# Designing a nanobody against an NAD(P)H oxidoreductase

Target, an NAD(P)H oxidoreductase from Alphaproteobacteria: MRASNRGAMMTPKALILFAHPDEDGSSAGASLLNRIEGEPDIEVRRLYDLYPDFNVDVEVEQAAWEAADVIVLQHPFYWYSSPALLKEYLDVVLEHNWAYGTEGKALAGKSLLTVTTAASREENYRPDGYNKFPVETLLLPFEATANLCSMTYEKPVVVYDADRIELEALTAAGEGYVQTLRHLLARHAGGEGAAQ

Starting nanobody: EVKLVESGGGLVQPGGSLRLSCAASGSISSFDFVGWYRQTPGKQRDLVADINSDGSILYGDSVKGRFTISRDNTKNTVYLQMNSLKPEDTAVYYCYGFVLFTPAYWGQGTQVTVSS

Backbone model:
Amino acid sequence: MRASNRGAMMTPKALILFAHPDEDGSSAGASLLNRIEGEPDIEVRRLYDLYPDFNVDVEVEQAAWEAADVIVLQHPFYWYSSPALLKEYLDVVLEHNWAYGTEGKALAGKSLLTVTTAASREENYRPDGYNKFPVETLLLPFEATANLCSMTYEKPVVVYDADRIELEALTAAGEGYVQTLRHLLARHAGGEGAAQ
Amino acid sequence: EVKLVESGGGLVQPGGSLRLSCAASGSISSFDFVGWYRQTPGKQRDLVADINSDGSILYGDSVKGRFTISRDNTKNTVYLQMNSLKPEDTAVYYCYGFVLFTPAYWGQGTQVTVSS
């Protein structure tokens, strides 16, 4: 397993952890991933493809986190949270004295971004809506996780009405995904090469 | 359609100061990031400074300690106070506003020239 070298560490990278059980789907999440795959400095890990049996390779995953400056948790919104594998993944990868604790500084200063696709409409996630809470409120455990790991928690991105989203809007969201990752990487690069 | 209009650029001697303003046609509190980039001919735009929605500020390494970014949400205006200016700060300065997953909004730019 190659350790990072100086040249690789000087170029910011993004790691996309895609946790979607339905890999066959033409889901909005898969379409968003298709737009960013192949972009320089972005690594995508499809967790349900890698770990269909929930046996996460902690060392491999920790190395991927260490190599990245921006970590993205991309998942559908299941039962007001994430799919089960993402929870198991975080439980075993974010070890004491690696991610948090007295000696746990591996993630310090990295950005954590959640990209959540919700099947329901945005108005249902309001105090006066069917679900009573904004999705961002229901995702607060990820903010707490980022804080414990000394990460910068980025404002969550929610793609609403994901099963019905129009092609034009989905295409625009994909372009926005690229621009978001480039901007976050630029902030980790101290400003160089960020624009456009 | 949100419009950003910069002002305050000009010619200044090394060691001098300038204050840039960026007026927005809409609410700047709705942006996830708002701030300033600069570009010299033949180079990519570099991030100078920005403010995220929680108020956190980032400065580019070359301007830290000399530049101060601020905003006034009631006037929908972002400011860049530039002190101790150097010839290397000569560039077109662009205001920008950015919502995650959307294209950034850019001003037309204002020229800052630092020369004796």

The site centers on a target helix carrying Q179, T180, H183 and R187, flanked by strand residues V115 and V157 and by loops around K155 and G193. The binder's CDR3 lies against the helix and strands, while CDR1, CDR2 and framework residues gather around target H183 and R187. Numbering runs sequentially along each chain and follows no antibody scheme.

All structures and outcomes here come from computer prediction, not laboratory measurement. Each trial mutates the parent, meaning the best design so far, and is compared with it.

1. Q: Binder Y96, at the base of CDR3, rests against target H183. What does Y96T do? A: It is predicted to destabilize the complex greatly, so the parent stays. No reliable pose emerges. Threonine may be too small to support this part of the interface.

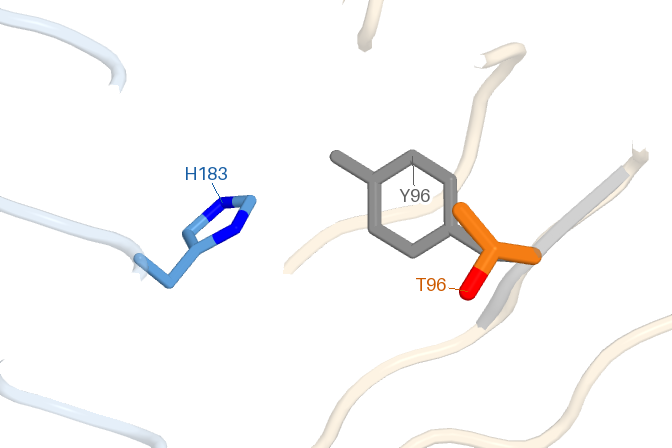
Y96T is overlaid on the parent's pose near target H183, with the old side chain gray, the new one orange and target residues blue. These views use one predicted model apiece and draw its polar contacts as dashes; the discussion ignores those that don't recur across predictions.

2. Q: What if the same tyrosine beside target H183 becomes leucine, Y96L? A: This mutation is predicted to stabilize the complex and joins the parent. L96 only grazes target Q179 and H183, but binder Y37 and L47 now press against H183. Binder D46 gains contact with target E192, while binder F101 loses target A173. Leucine may let its neighbors settle while keeping hydrophobic bulk that threonine lacks.

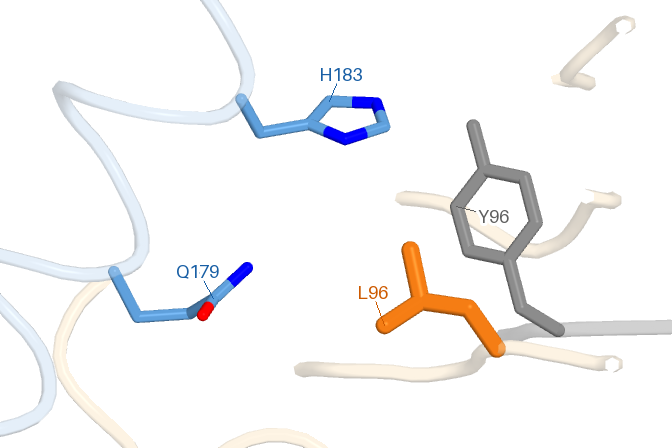
Y96L is shown with target Q179 and H183.

3. Q: Binder F98 in CDR3 lies against target Q179 and H183. How does F98N fare? A: Strong destabilization is predicted, and F98 stays. The variant cannot be placed with confidence, but a short polar amide plausibly fails to replace the ring's broad packing surface.

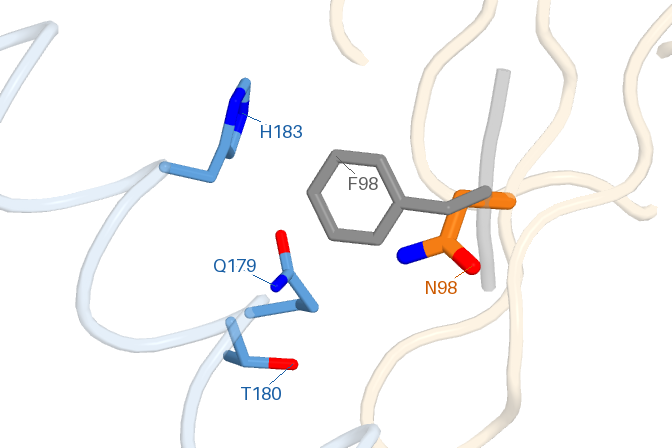
F98N is shown with target Q179, T180 and H183.

4. Q: Binder F33 in CDR1 touches target H183, L184 and R187. What follows from F33Y? A: The complex is predicted to be more stable, and Y33 is carried forward. The ring keeps those contacts and adds a hydrogen bond to target E154, although binder D46 loses its packing with target E192. The likely benefit is a hydroxyl that reaches a polar partner while the ring stays seated.

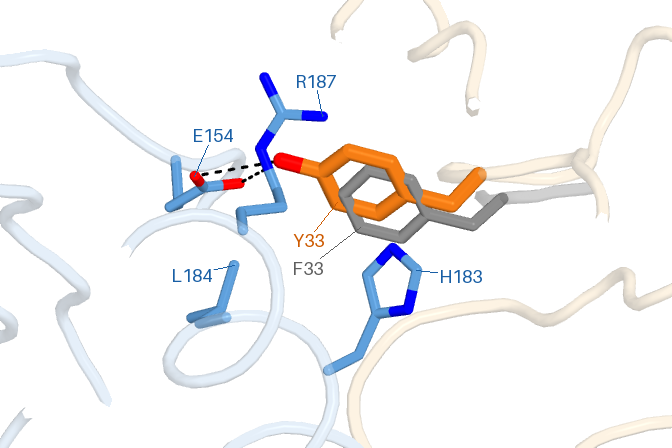
F33Y is shown with target E154, H183, L184 and R187.

5. Q: Binder L100 in CDR3 sits among target K155, V157 and T180. What does L100S do? A: It is predicted to destabilize the complex severely and is dropped. There is no dependable pose to inspect. Small, polar serine probably cannot cover the nonpolar surface that leucine buries.

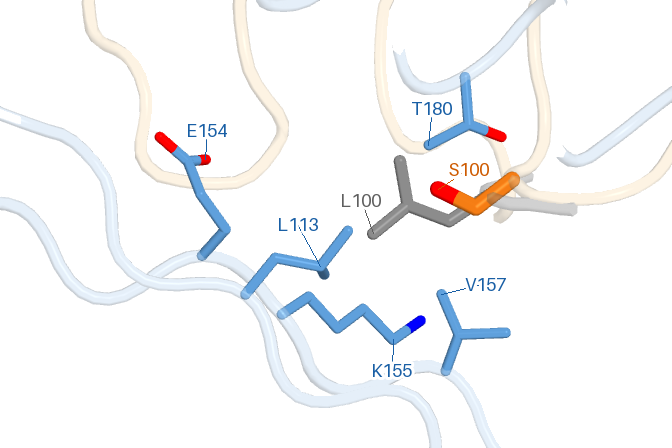
L100S is shown with target K155, V157 and T180.

6. Q: How does L100T fare in place of the leucine touching target K155, V157 and T180? A: A large loss of stability is predicted, so L100 remains. The binding arrangement is again uncertain. Threonine has one more methyl group than serine, but probably still lacks the reach and hydrophobicity needed.

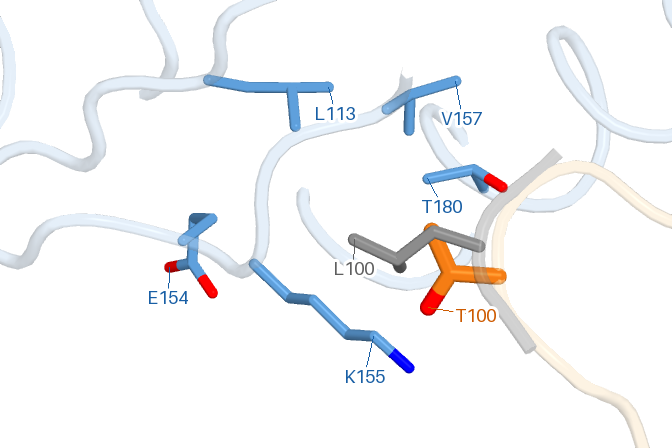
L100T is shown with target K155, V157 and T180.

7. Q: What about L100Q, which offers a longer polar side chain to target K155, V157 and T180? A: The mutation is predicted to destabilize the complex greatly and is not kept. Q100 touches target V157 and T180 and hydrogen-bonds to the K155 backbone. Binder F101 gains target G176, while binder Y33 loses target L184. The new bond may not repay the cost of taking an amide out of water.

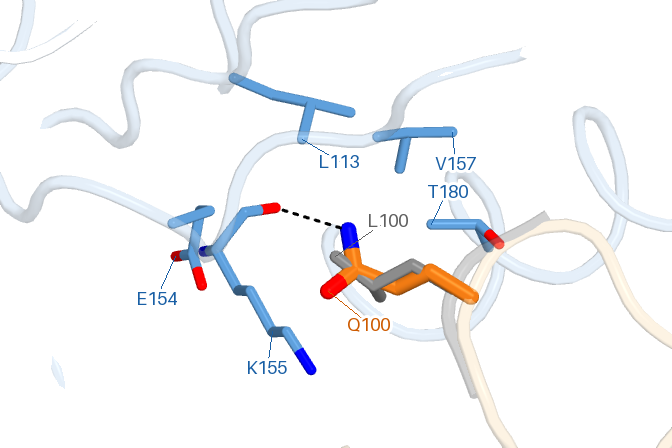
L100Q is shown with target K155, V157 and T180.

8. Q: L100I swaps the leucine beside target K155, V157 and T180 for its isomer. What happens? A: Predicted stability falls sharply, and the parent is unchanged. I100 touches only target T180. Binder Y33 loses target L184, and binder F101 trades packing with target T180 for A173. Branching next to the backbone seems to fit poorly, suggesting that shape matters as well as hydrophobicity.

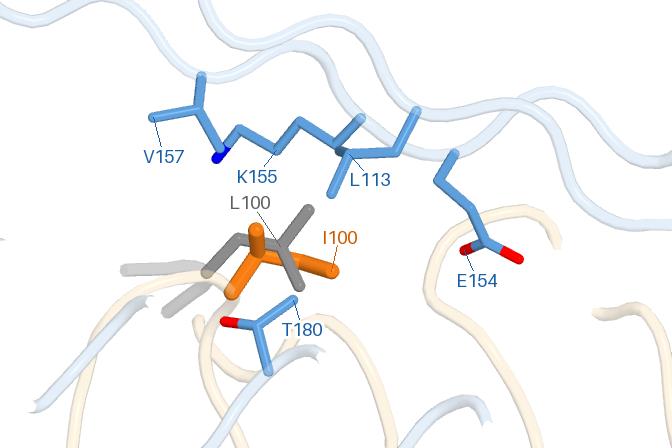
L100I is shown with target K155, V157 and T180.

9. Q: In the parent that now carries Y33, binder F98 leans on target H183. What does F98N do in this setting? A: Once more it is predicted to destabilize the complex greatly and is discarded. No trustworthy pose results. The hydrogen bond from binder Y33 apparently cannot make up for losing this ring.

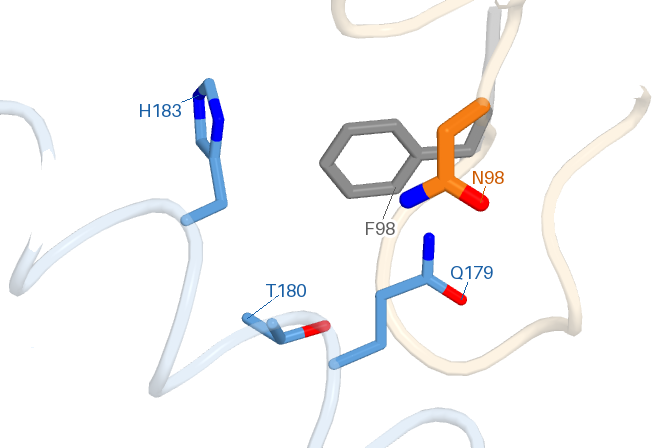
F98N is shown beside target Q179, T180 and H183.

10. Q: Binder D50 in CDR2 touches and hydrogen-bonds to target H183, and forms a salt bridge with target R187. What is the effect of D50Q? A: The prediction is a far less stable complex, so D50 stays. The new contacts cannot be read reliably. Neutral glutamine cannot form the salt bridge, and its extra length may also disturb the hydrogen bond.

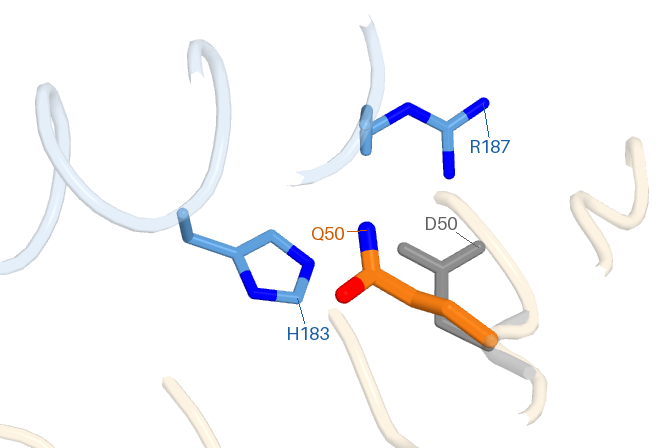
D50Q is overlaid on the parent's pose with target H183 and R187.

11. Q: Binder L58 in CDR2 rests on target R187. How does L58F fare? A: It is predicted to stabilize the complex greatly, and the variant becomes the parent. F58 keeps target R187 and also reaches G190 and G191, while binder A104 loses packing with target Q179. Glycines leave their backbone accessible, which probably suits a broad, flat ring.

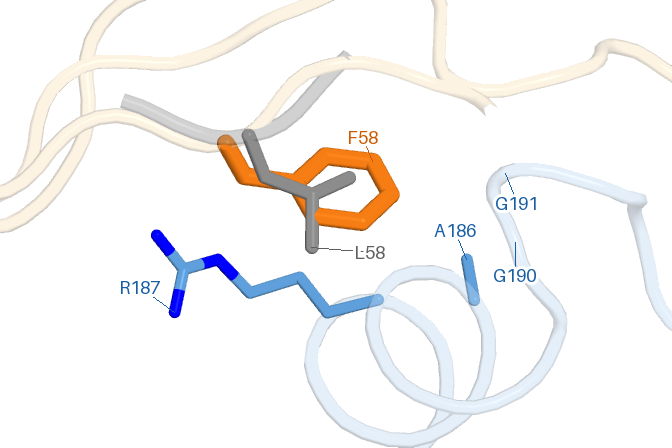
L58F is shown with target A186, R187, G190 and G191.

12. Q: F98Y adds a hydroxyl to the binder ring that touches target H183. What follows? A: Marked destabilization is predicted, and F98 is retained. Y98 still lies against target H183, so the contacts do not explain the result. The hydroxyl gains no evident partner, unlike that of binder Y33.

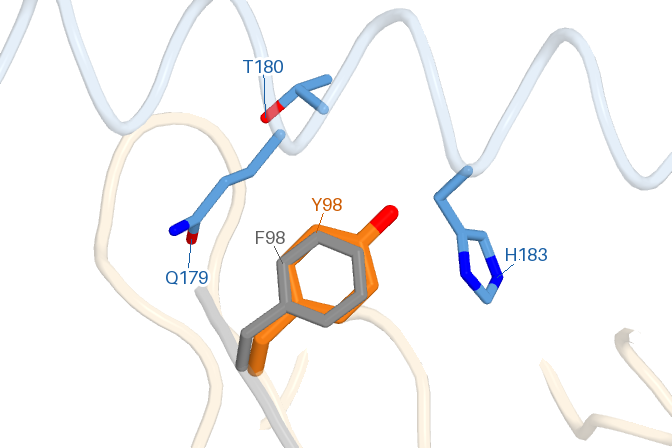
F98Y is shown with target Q179, T180 and H183.

13. Q: Binder F101 in CDR3 nestles among target V115, V157, Y177 and T180, and its backbone hydrogen-bonds to T180. What does F101W do? A: The mutation is predicted to destabilize the complex strongly and is set aside. W101 keeps these contacts and adds target L113 and L181. Binder P103 gains target A172, while binder A104 exchanges its backbone hydrogen bond to target Q179 for packing. The larger ring may push CDR3 out of its preferred position despite touching more of the target.

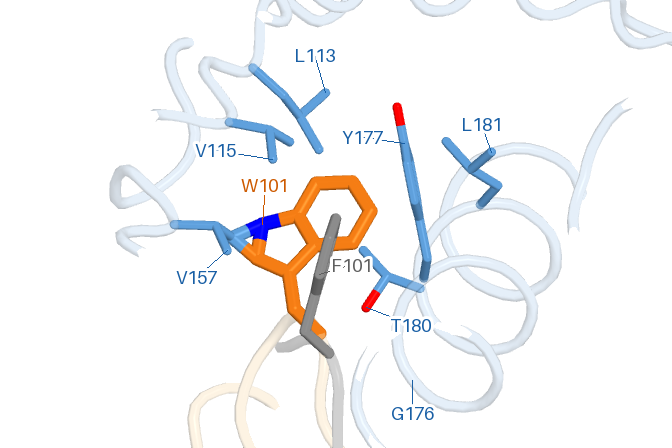
F101W is shown with target L113, V115, V157, Y177, T180 and L181.

14. Q: Binder P103 in CDR3 just brushes target Q179. What happens with P103S? A: The complex is predicted to be less stable, so proline stays. S103 makes the same faint contact, which leaves the change unexplained. Proline's rigidity may help hold the loop in shape.

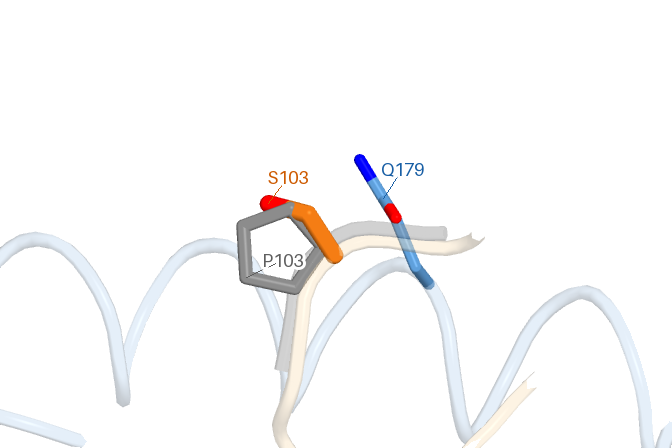
P103S is shown with target Q179.

15. Q: How does F98R fare, replacing the binder ring against target H183 with arginine? A: It is predicted to destabilize the complex severely, and the parent stands. No convincing pose is found. A flexible, positively charged chain is probably a poor substitute for a compact nonpolar ring.

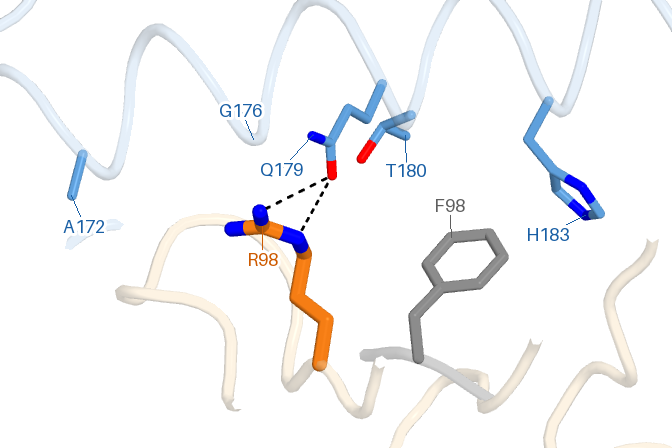
F98R is shown with target A172, G176, Q179, T180 and H183.

16. Q: L100Y puts a ring where binder leucine meets target K155, V157 and T180. What is the result? A: A steep drop in stability is predicted, and leucine is kept. Y100 touches target L113, V157 and T180 and hydrogen-bonds to E154. It no longer packs against target K155, though binder D32 now does. These contacts offer no clear explanation, but the ring may be too bulky to sit comfortably.

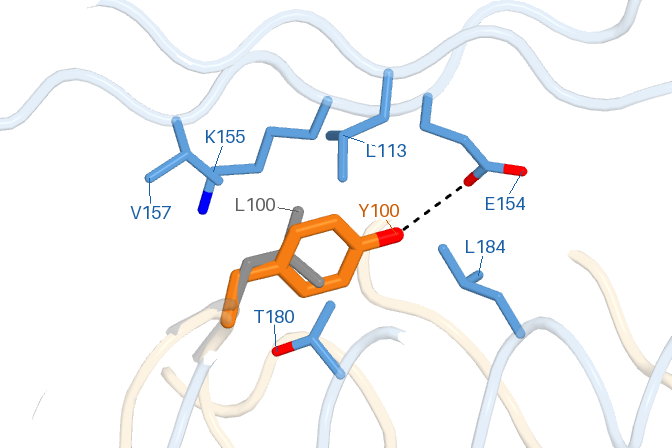
L100Y is shown with target L113, E154, K155, V157 and T180.

17. Q: What does L100N do at the same spot among target K155, V157 and T180? A: Asparagine is predicted to destabilize the complex and is not adopted. N100 keeps target V157 and T180 but loses K155. It branches at the same atom as leucine, which may limit the penalty for its polarity, although most other replacements here were made in an earlier parent.

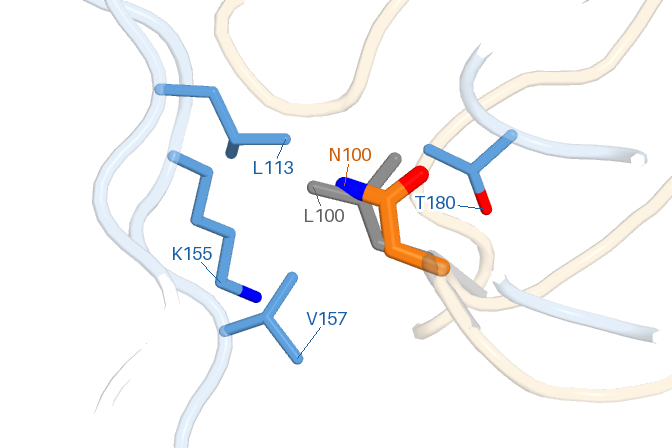
L100N is shown with target L113, K155, V157 and T180.

18. Q: Binder Y33 hydrogen-bonds to target E154 and touches H183, L184 and R187. What follows from Y33M? A: The complex is predicted to be much less stable, so Y33 remains. M33 touches only target H183, while binder Q44 gains contact with target Q196. Losing both the ring's breadth and its hydroxyl is the likely cost.

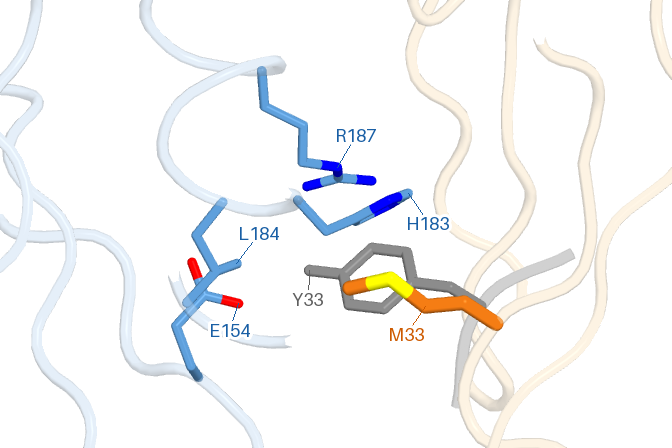
Y33M is shown with target E154, H183, L184 and R187.

The best design overall carries Y96L, F33Y and L58F. Together they are predicted to stabilize the complex greatly relative to the start, and the interface is modelled with confidence.

Final nanobody: EVKLVESGGGLVQPGGSLRLSCAASGSISSFDYVGWYRQTPGKQRDLVADINSDGSIFYGDSVKGRFTISRDNTKNTVYLQMNSLKPEDTAVYYCLGFVLFTPAYWGQGTQVTVSS

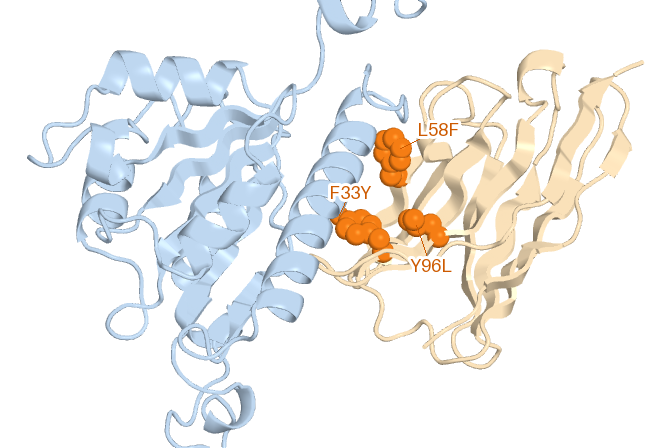
The whole final complex is shown with the target pale blue, the binder pale orange and the side chains changed by F33Y, L58F and Y96L as orange spheres.

The predictions favor a binder that surrounds target H183 and R187. On the binder, that means a tyrosine at 33 that also reaches target E154, a short acidic side chain at 50, and a flat ring at 58 extending over target G190 and G191. At binder position 96, leucine is preferred to tyrosine and threonine. Binder D32 pairs with target K155, and framework residues Y37, Q44, D46, L47 and D61 line the helix and the loop after it, though no trial tests them.

In CDR3, the predictions favor closely fitted nonpolar side chains: F98 against target H183, L100 against target K155, V157 and T180, and F101 between the helix and strands, with P103 possibly bracing the loop. They argue against polar or charged replacements at 98, any of the tested changes in shape or polarity at 100, a larger ring at 101, and removing the charge at 50 or the ring at 33. Added contacts alone do not ensure greater predicted stability.